The target is precorrin-2 dehydrogenase from Lactococcus.

Target sequence: MIPILYDLRDTKILVIGGGKVATRKILRLSQENADITVIAPDISQTIASLVSANKILRRPFQIGDTTGYDMIFICTSDQLTNQKIVKEIQPYQLLNDTTNHDKSTFFSMAEIDYKNIKITLSSGGLNPSEIKKIKEKLVTFLHEKN

Starting minibinder: DLPKKVADYLPGGDEVVTEEEGDAAIDALADKLGMTFDEFMQLVQKNYKNINSADKFYQYFKKLLQ

Predicted complex (target, then binder):
């Protein structure tokens, strides 16, 4: 894996799920002018305020729904549904499975914003508690220097 | 410190492998503010310009709880 800055403009994103996890992910993605489509039977009010109504499909996931999307977020806990999603993902599609780290092809990194600089930290998901400790030390260091 | 913990899951970003911990922290902060999860998230959305970093988020909600 390599760290990258990825421009989400013109990226077609599918979020499967409409609960708390989906809400957090969509809030962040919406700040990047991403093209977001959401599929879930139940959609939070916050998601409904962030995503255009014609991009919200109020129903369960159906086989074939990932077709035409560049980036897919699995934000449901239904294991059978999640297995179907993972099985249909093509090699060109980016997958973040919020319920199974081993199925994801990309991950969020820890972030520090310092002035106009973004500092990112990752252990590849292997040691998130150590990343949190290092992040705290770096934040303290940066505030002491200024 | 509950605002600092939530800042790591919202705008600060974390190397998250346990989404449940993030959701629980947000629920706890919302509860202290007398809000539902959805009301809290809408407040964050509305003010995102002023709380779009971990430090800004922390200062905003630390003050709001005082």
């Amino acid at each position: 894996m390599i760290p990258i800055l990825y421009d989400l403009r013109d990226t077609k994103i599918l979020v499967i799920g409409g609960g708390k996890v989906a809400t957090r992910k969509i809030l962040r993605l919406s700040q990047e002018n991403a093209d977001i489509t959401v599929i879930a039977p139940d959609i939070s009010q916050t998601i409904a305020s962030l995503v255009s109504a014609n991009k919200i499909l109020r129903r369960p996931f159906q086989i074939g729904d990932t077709t035409g999307y560049d980036m897919i977020f699995i934000c449901t806990s239904d294991q059978l549904t999640n297995q179907k999603i993972v099985k249909e993902i093509q090699p060109y599609q980016l997958l973040n499975d919020t319920t199974n780290h081993d199925k994801s092809t990309f991950f969020s990194m820890a972030e520090i914003d310092y002035k106009n600089i973004k500092i990112t930290l990752s252990s590849g998901g292997l040691n998130p508690s150590e990343i949190k400790k290092i992040k705290e030390k770096l934040v303290t260091f940066l505030h002491e220097k200024n | 410190d509950l605002p600092k913990k939530v800042a790591d899951y919202l705008p600060g970003g974390d190397e998250v492998v346990t989404e449940e911990e993030g959701d629980a922290a947000i629920d706890a902060l919302a509860d202290k503010l007398g809000m539902t999860f959805d009301e809290f998230m809408q407040l964050v959305q509305k003010n995102y310009k002023n709380i779009n970093s971990a430090d800004k988020f922390y200062q905003y909600f630390k003050k709001l709880l005082q």

Every structure and binding outcome here is a computational prediction, and none comes from an assay.

Q: Does Glu19Ser/Phe37Ala/Ser53Ala improve the binder's predicted affinity for the target?

A: No, predicted affinity drops sharply, and the starting sequence remains the working design. Binder Glu19 forms salt bridges with target Arg24 and Lys25, Phe37 packs against target Lys20 and Thr23, and Ser53 only grazes the target. The variant has no reliable bound structure. Removing both a charge partner and an aromatic ring probably costs too much, though their shares can't be separated.

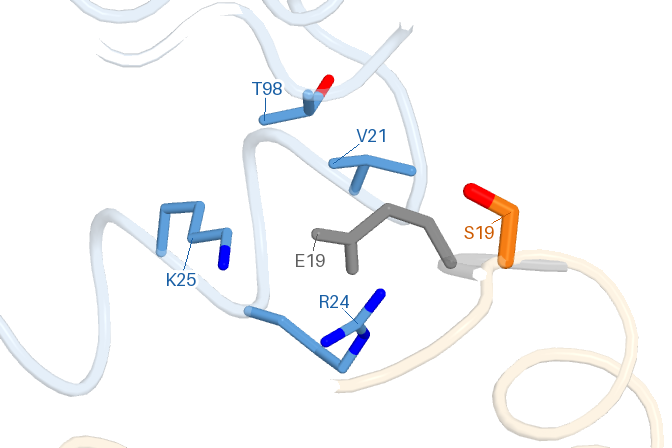
Glu19Ser overlaid on the earlier pose near target Val21, Arg24, Lys25 and Thr98, with the old side chain gray, the new one orange and target residues blue. The close-ups each come from a single predicted structure, whose polar contacts are dashed; the description keeps to bonds found in a majority of the models.

Q: Is Glu15Asn/Met41Thr predicted to bind more tightly than the working design?

A: No, predicted binding is much weaker. Glu15, in the binder's first loop, hydrogen-bonds to target Ser122, Ser123 and the Gly125 backbone. Met41, on helix 3, nestles among target Thr23, Arg24, Leu27 and Thr46. The variant can't be placed with confidence, perhaps because both replacements are too short to reach these partners.

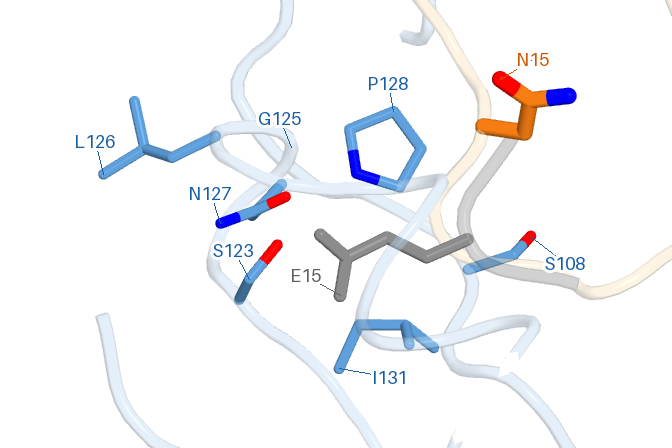
Glu15Asn beside target Ser123, Gly125, Pro128 and Ile131.

Q: How should Pro11Phe/Ile26Gln rank against the working design in predicted binding?

A: Above it, so this becomes the working design. Pro11, in helix 1, hardly reaches target Arg28, whereas Phe11 packs against it, a natural pairing of aromatic ring and arginine. On helix 2, Gln26 trades isoleucine's packing on target Arg24 for a hydrogen bond.

The gain may also come from nearby adjustments. The backbone of binder Leu10 now bonds to Arg28, and Asp14 engages target Lys25 and Asn96, although Glu19 loses its salt bridge to Arg24.

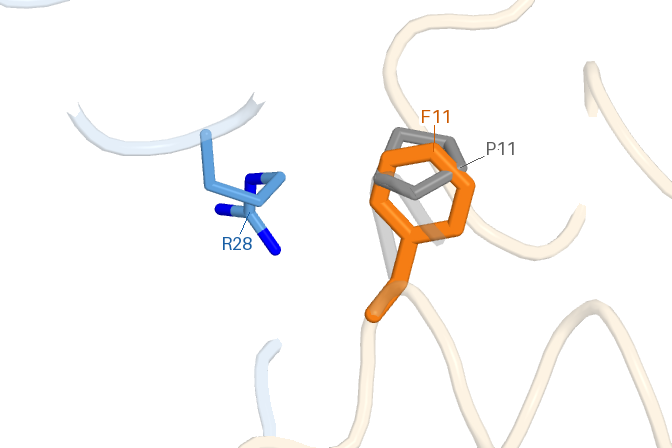
Pro11Phe beside target Arg28.

Q: Is Leu10Phe/Asp27Glu/Asp55Glu expected to bind less well than the working design?

A: No, it is predicted to bind far better, and all three substitutions carry forward. The contacts don't explain so large a gain. Phe10 keeps leucine's packing on target Arg24 and its backbone bond to Arg28, Glu55 rests on target His143 as aspartate did, and Glu27 gives up a salt bridge to target Lys20. The broad ring at position 10 may simply cover the arginine better.

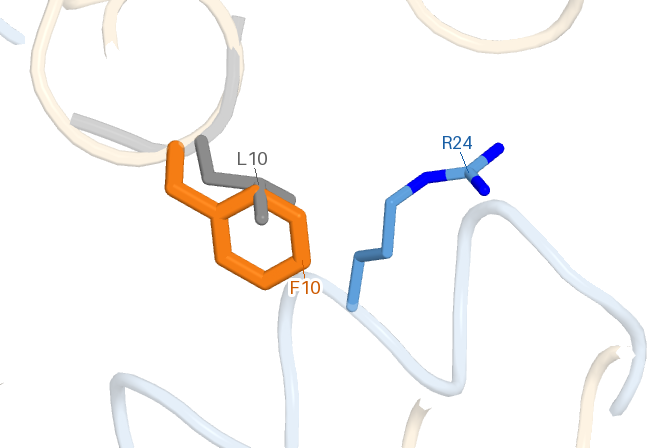
Leu10Phe beside target Arg24.

Q: In which direction, if any, does Gly13Asp/Glu15His/Asn52Lys move predicted binding?

A: Downward, so the working design stays. Asp13 packs on target Met109 and Ala110, which glycine only brushes. His15, however, turns toward target His101 and Phe107 and abandons glutamate's hydrogen bonds to Ser122, Ser123 and Gly125. The added packing seems a poor trade for that polar network. Binder residue 52 stays at the fringe, near target Asp113.

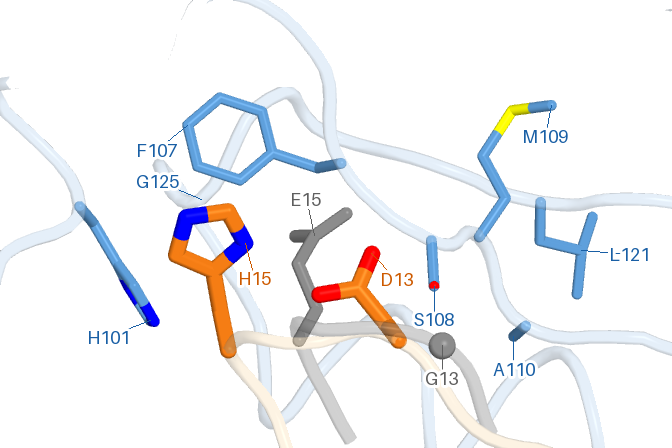
Glu15His and Gly13Asp among target His101, Phe107, Met109, Ala110 and Gly125.

Q: Could you tell me whether Phe10Leu/Phe11Leu improves predicted affinity?

A: It doesn't: predicted affinity falls steeply. Leu10 still packs on target Arg24 but loses the backbone bond to Arg28. Leu11 retains neither phenylalanine's packing on Arg28 nor its backbone bond with target Glu111. Since leucine is also hydrophobic, the rings' size and flatness probably matter. Leu10 made that Arg28 bond earlier, when its neighbor was Phe11, so position 11 may help seat both residues.

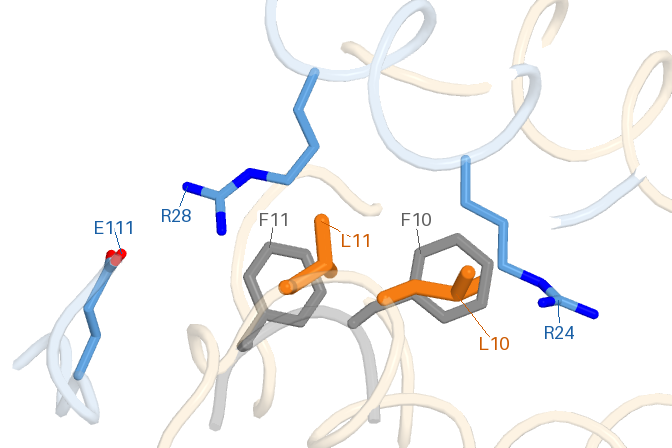
Phe11Leu and Phe10Leu near target Arg24, Arg28 and Glu111.

Q: Does Gly13Asp/Glu19Asp/Asn52Lys bind more tightly in the model than the working design?

A: No, modelled binding is far weaker. This time Asp13 hydrogen-bonds to target Ser122, while binder Glu15 loses its hold on that serine. The new acid may be displacing a better-placed one. Asp19 preserves glutamate's packing on target Val21, and Lys52 remains peripheral.

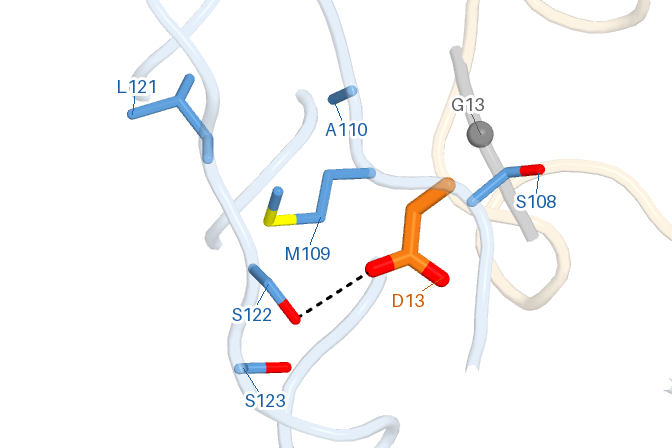
Gly13Asp near target Ser108, Met109, Ala110 and Ser122.

Q: Where does Asp23Glu/Gln42Ser/Gln45Phe rank in predicted binding?

A: Below the working design. Binder Asp23, on helix 2, bridges to target Lys20 and Arg24. Glu23 has the same charge but makes neither salt bridge, which suggests that length matters here. On helix 3, Phe45 keeps glutamine's packing on target Leu50 but can't supply its hydrogen bond to Ser49. Binder position 42 makes little contact either way.

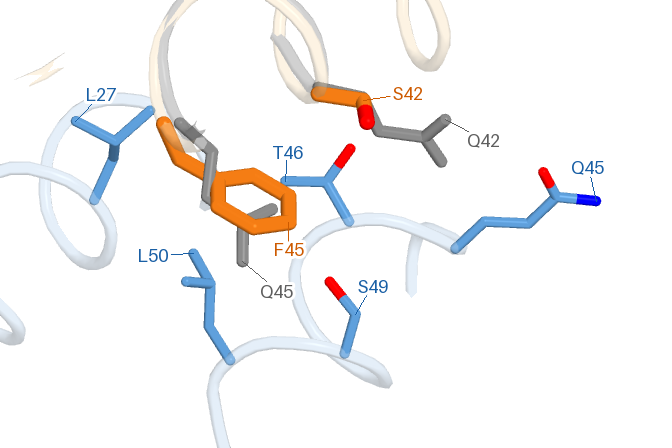
Gln45Phe and Gln42Ser near target Leu27, Thr46, Ser49 and Leu50.

Q: Is Phe37Ile/Glu55Tyr predicted to bind less well than the working design?

A: Yes, far less well, and no dependable pose emerges. Branched isoleucine may be unable to copy the way Phe37 lies against target Lys20 and Thr23, in keeping with the earlier loss involving alanine. But tyrosine also replaces the helix 4 glutamate that touches target His143, so either substitution could be responsible.

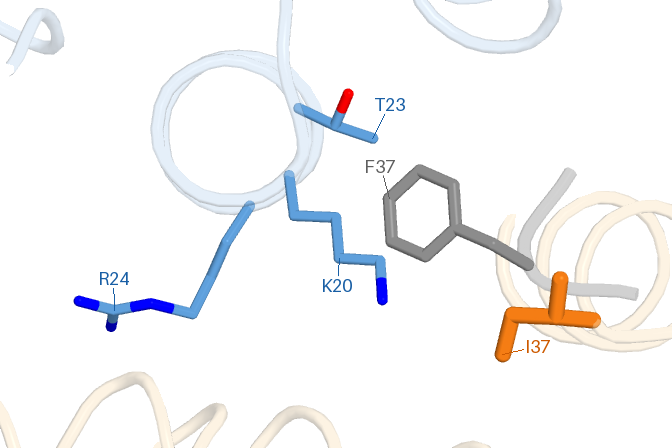
Phe37Ile beside target Lys20, Thr23 and Arg24.

Q: Which way, if at all, does predicted binding shift with Lys4Arg/Asp23Gln/Val44Arg?

A: Sharply downward, leaving the bound arrangement uncertain. In the working design, Lys4 rests on target Glu136, Asp23 pairs with target Lys20 and Arg24, and Val44 packs on target Leu27. Neutralizing the aspartate and putting a long cation against that leucine both look unfavorable, especially on a surface already rich in positive charge.

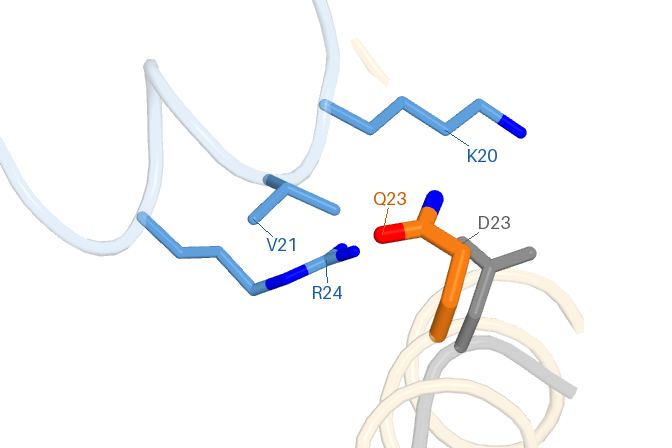
Asp23Gln overlaid on the earlier pose near target Lys20, Val21 and Arg24.

Q: Does Gly12Val/Asp14Val/Glu55Tyr raise predicted affinity?

A: No, predicted affinity plunges, and the variant finds no convincing position on the target. Binder Asp14 is well connected, with a salt bridge to target Lys25, hydrogen bonds to Asn96 and the Ser108 backbone, and packing on Phe107. Valine's side chain can do none of the polar work. Replacing Gly12 may also strain the loop, and Tyr55 again can't be judged alone.

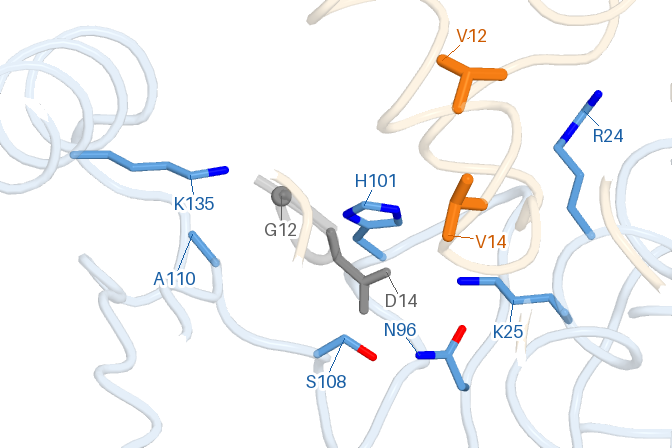
Asp14Val and Gly12Val overlaid on the earlier pose near target Lys25, Asn96, Ser108 and Ala110.

Q: Is Asp38Glu/Tyr48Phe expected to bind more tightly than the working design?

A: No, it is expected to bind much more weakly. Both sites lie on helix 3. Glu38 maintains aspartate's contacts with target Gln45 and Thr46. Phe48 still packs on target Leu27, Arg28 and Gln31, but lacks the hydroxyl that bonded to Arg28. Binder Asp23, Gln26 and Met41 also lose interactions with target Arg24, so these modest substitutions may shift how the helices sit.

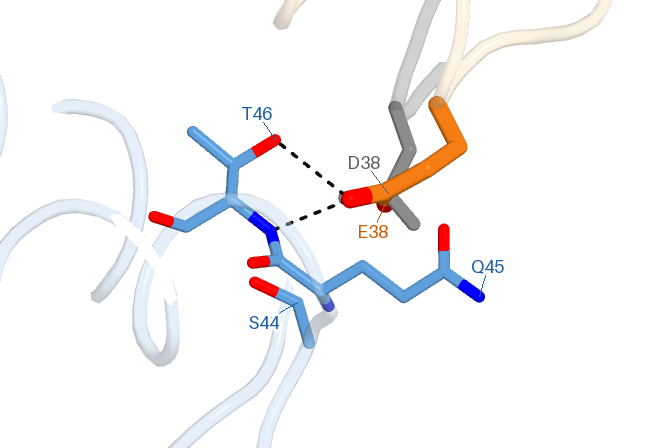
Asp38Glu beside target Ser44, Gln45 and Thr46.

Q: How does Gly13Gln/Asp23Gln/Gln26Tyr rank against the working design in predicted binding?

A: Far below it, despite some new contacts. Gln13 hydrogen-bonds to target Arg28, Glu111 and the Met109 backbone, but binder Glu15 loses packing on target Ser123 and Gly125. Gln23 exchanges aspartate's salt bridges for packing on target Lys20 and a hydrogen bond to Arg24, while Tyr26 packs on Arg24 instead of bonding to it. The lost charge and disturbed loop plausibly outweigh the additions.

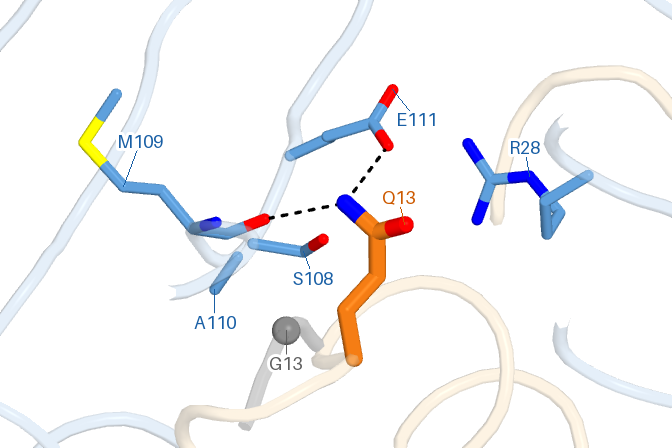
Gly13Gln among target Arg28, Ser108, Met109 and Glu111.

Q: Does Asp38Glu/Tyr48Phe/Glu55Asp bind less well in the model than the working design?

A: Yes, modelled binding is weaker. Glu38 keeps its hydrogen bonds and also touches target Ser44. Phe48 loses tyrosine's bond to target Arg28 and its packing on Leu27, and the same interactions with Arg24 disappear as before. Asp55 slips away from target His143, yet the decline is smaller than with Asp38Glu/Tyr48Phe alone, so that histidine contact seems dispensable.

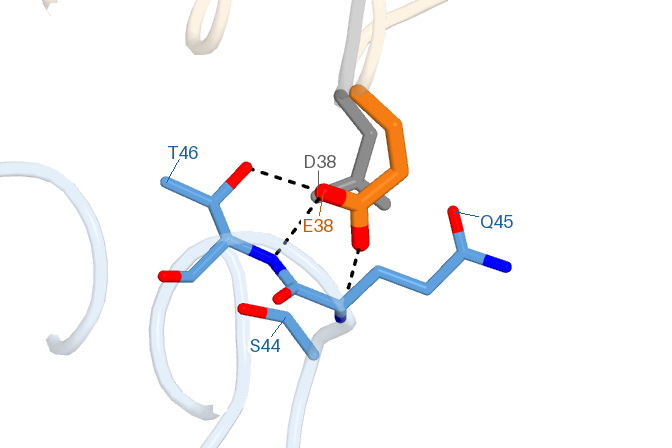
Asp38Glu near target Ser44, Gln45 and Thr46.

Q: What is the direction of any predicted change in binding for Val16Asp/Gln45Ile/Ser53Lys?

A: Steeply downward, with no trustworthy complex to inspect. Val16, in the binder's first loop, packs on target Lys132. Aspartate might pair with that lysine, but it would also bring charge close to the nonpolar Ala110 and Ile131. Ile45 can't make glutamine's hydrogen bond to target Ser49, and Lys53 replaces a small serine resting on target Asp113. Any of these could contribute.

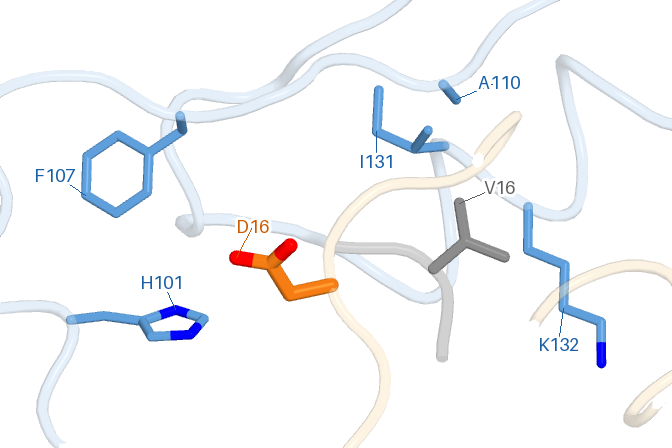
Val16Asp overlaid on the earlier pose near target Ala110, Ile131 and Lys132.

Q: Does Val16Leu/Glu27Thr/Asn52Lys improve predicted affinity?

A: Yes, predicted affinity improves, making this the working design. Leu16 keeps valine's contact with target Lys132 and extends to Ala110 and Ile131. Filling that hydrophobic patch is the likeliest explanation, although the substitution isn't tested alone. Thr27 only skims target Lys20, and Lys52, also present in two weaker designs, hardly meets Asp113. Target Arg24 gains a bond to the backbone of binder Tyr9 while losing those to Asp23 and Gln26.

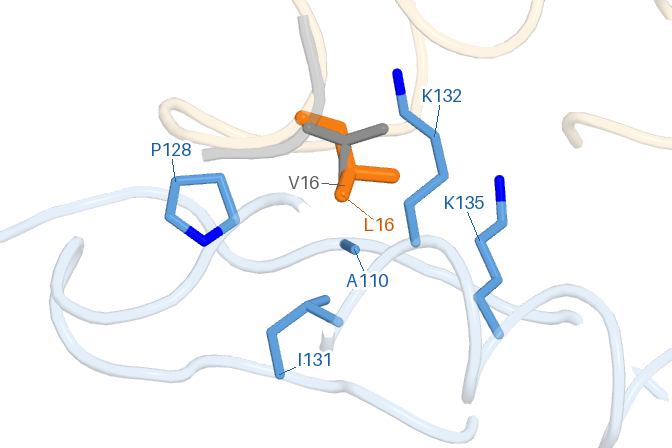
Val16Leu among target Ala110, Pro128, Ile131, Lys132 and Lys135.

Q: Is Gly12Asn/Asp38Glu/Val44Ala predicted to bind more tightly than the working design?

A: No, predicted binding is far weaker. Asn12 adds packing on target Ala110 and a hydrogen bond to Lys135, and Glu38 retains aspartate's bonds, but Ala44 largely gives up valine's contact with target Leu27. Binder Tyr9 also loses its backbone bond to target Arg24, and Asp8 comes close to the like-charged target Glu136. Thinner packing and a displaced helix 1 could account for the drop.

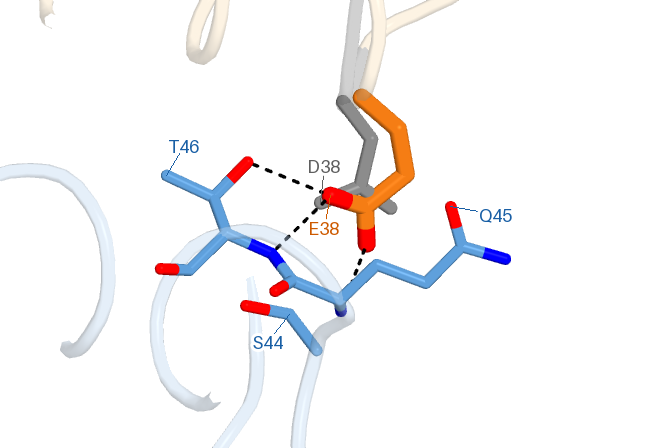
Asp38Glu alongside target Ser44, Gln45 and Thr46.

The best design overall carries Leu10Phe/Pro11Phe/Val16Leu/Ile26Gln/Asp27Thr/Asn52Lys/Asp55Glu. It has a confidently modelled interface and is predicted to bind far better than the starting minibinder.

Final sequence: DLPKKVADYFFGGDELVTEEEGDAAQTALADKLGMTFDEFMQLVQKNYKNIKSAEKFYQYFKKLLQ

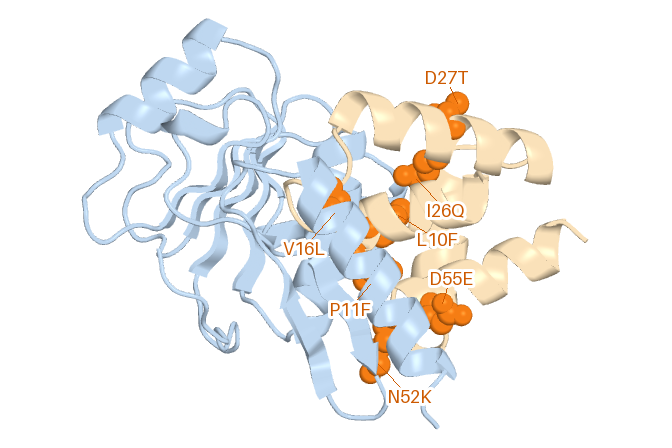
The final complex, with the target pale blue, the binder pale orange and side chains that differ from the start as orange spheres.

What does this target want from a binder? The predictions favor aromatic rings at binder positions 10 and 11, against target Arg24 and Arg28, and a leucine-sized hydrophobe at 16, against Ala110, Ile131 and Lys132. They also favor well-placed acids: Asp14 for target Lys25 and Asn96, Glu15 for Ser122 and Ser123, and Glu19 and Asp23 for the basic patch around Lys20 and Arg24. On helix 3, the preferred set is Phe37, Met41, Val44 and Tyr48 for packing, with Asp38 and Gln45 hydrogen-bonding to target Thr46 and Ser49. Binder positions 27 and 52 look more forgiving.

Because substitutions come in groups, these preferences are inferences. They argue against replacing the binder's Gly12 or Gly13, shrinking its packing residues, or removing the key acids. Even lengthening Asp23 or Asp38 to glutamate appears only in designs with weaker predicted binding, and a new contact is a doubtful gain when it unsettles established ones.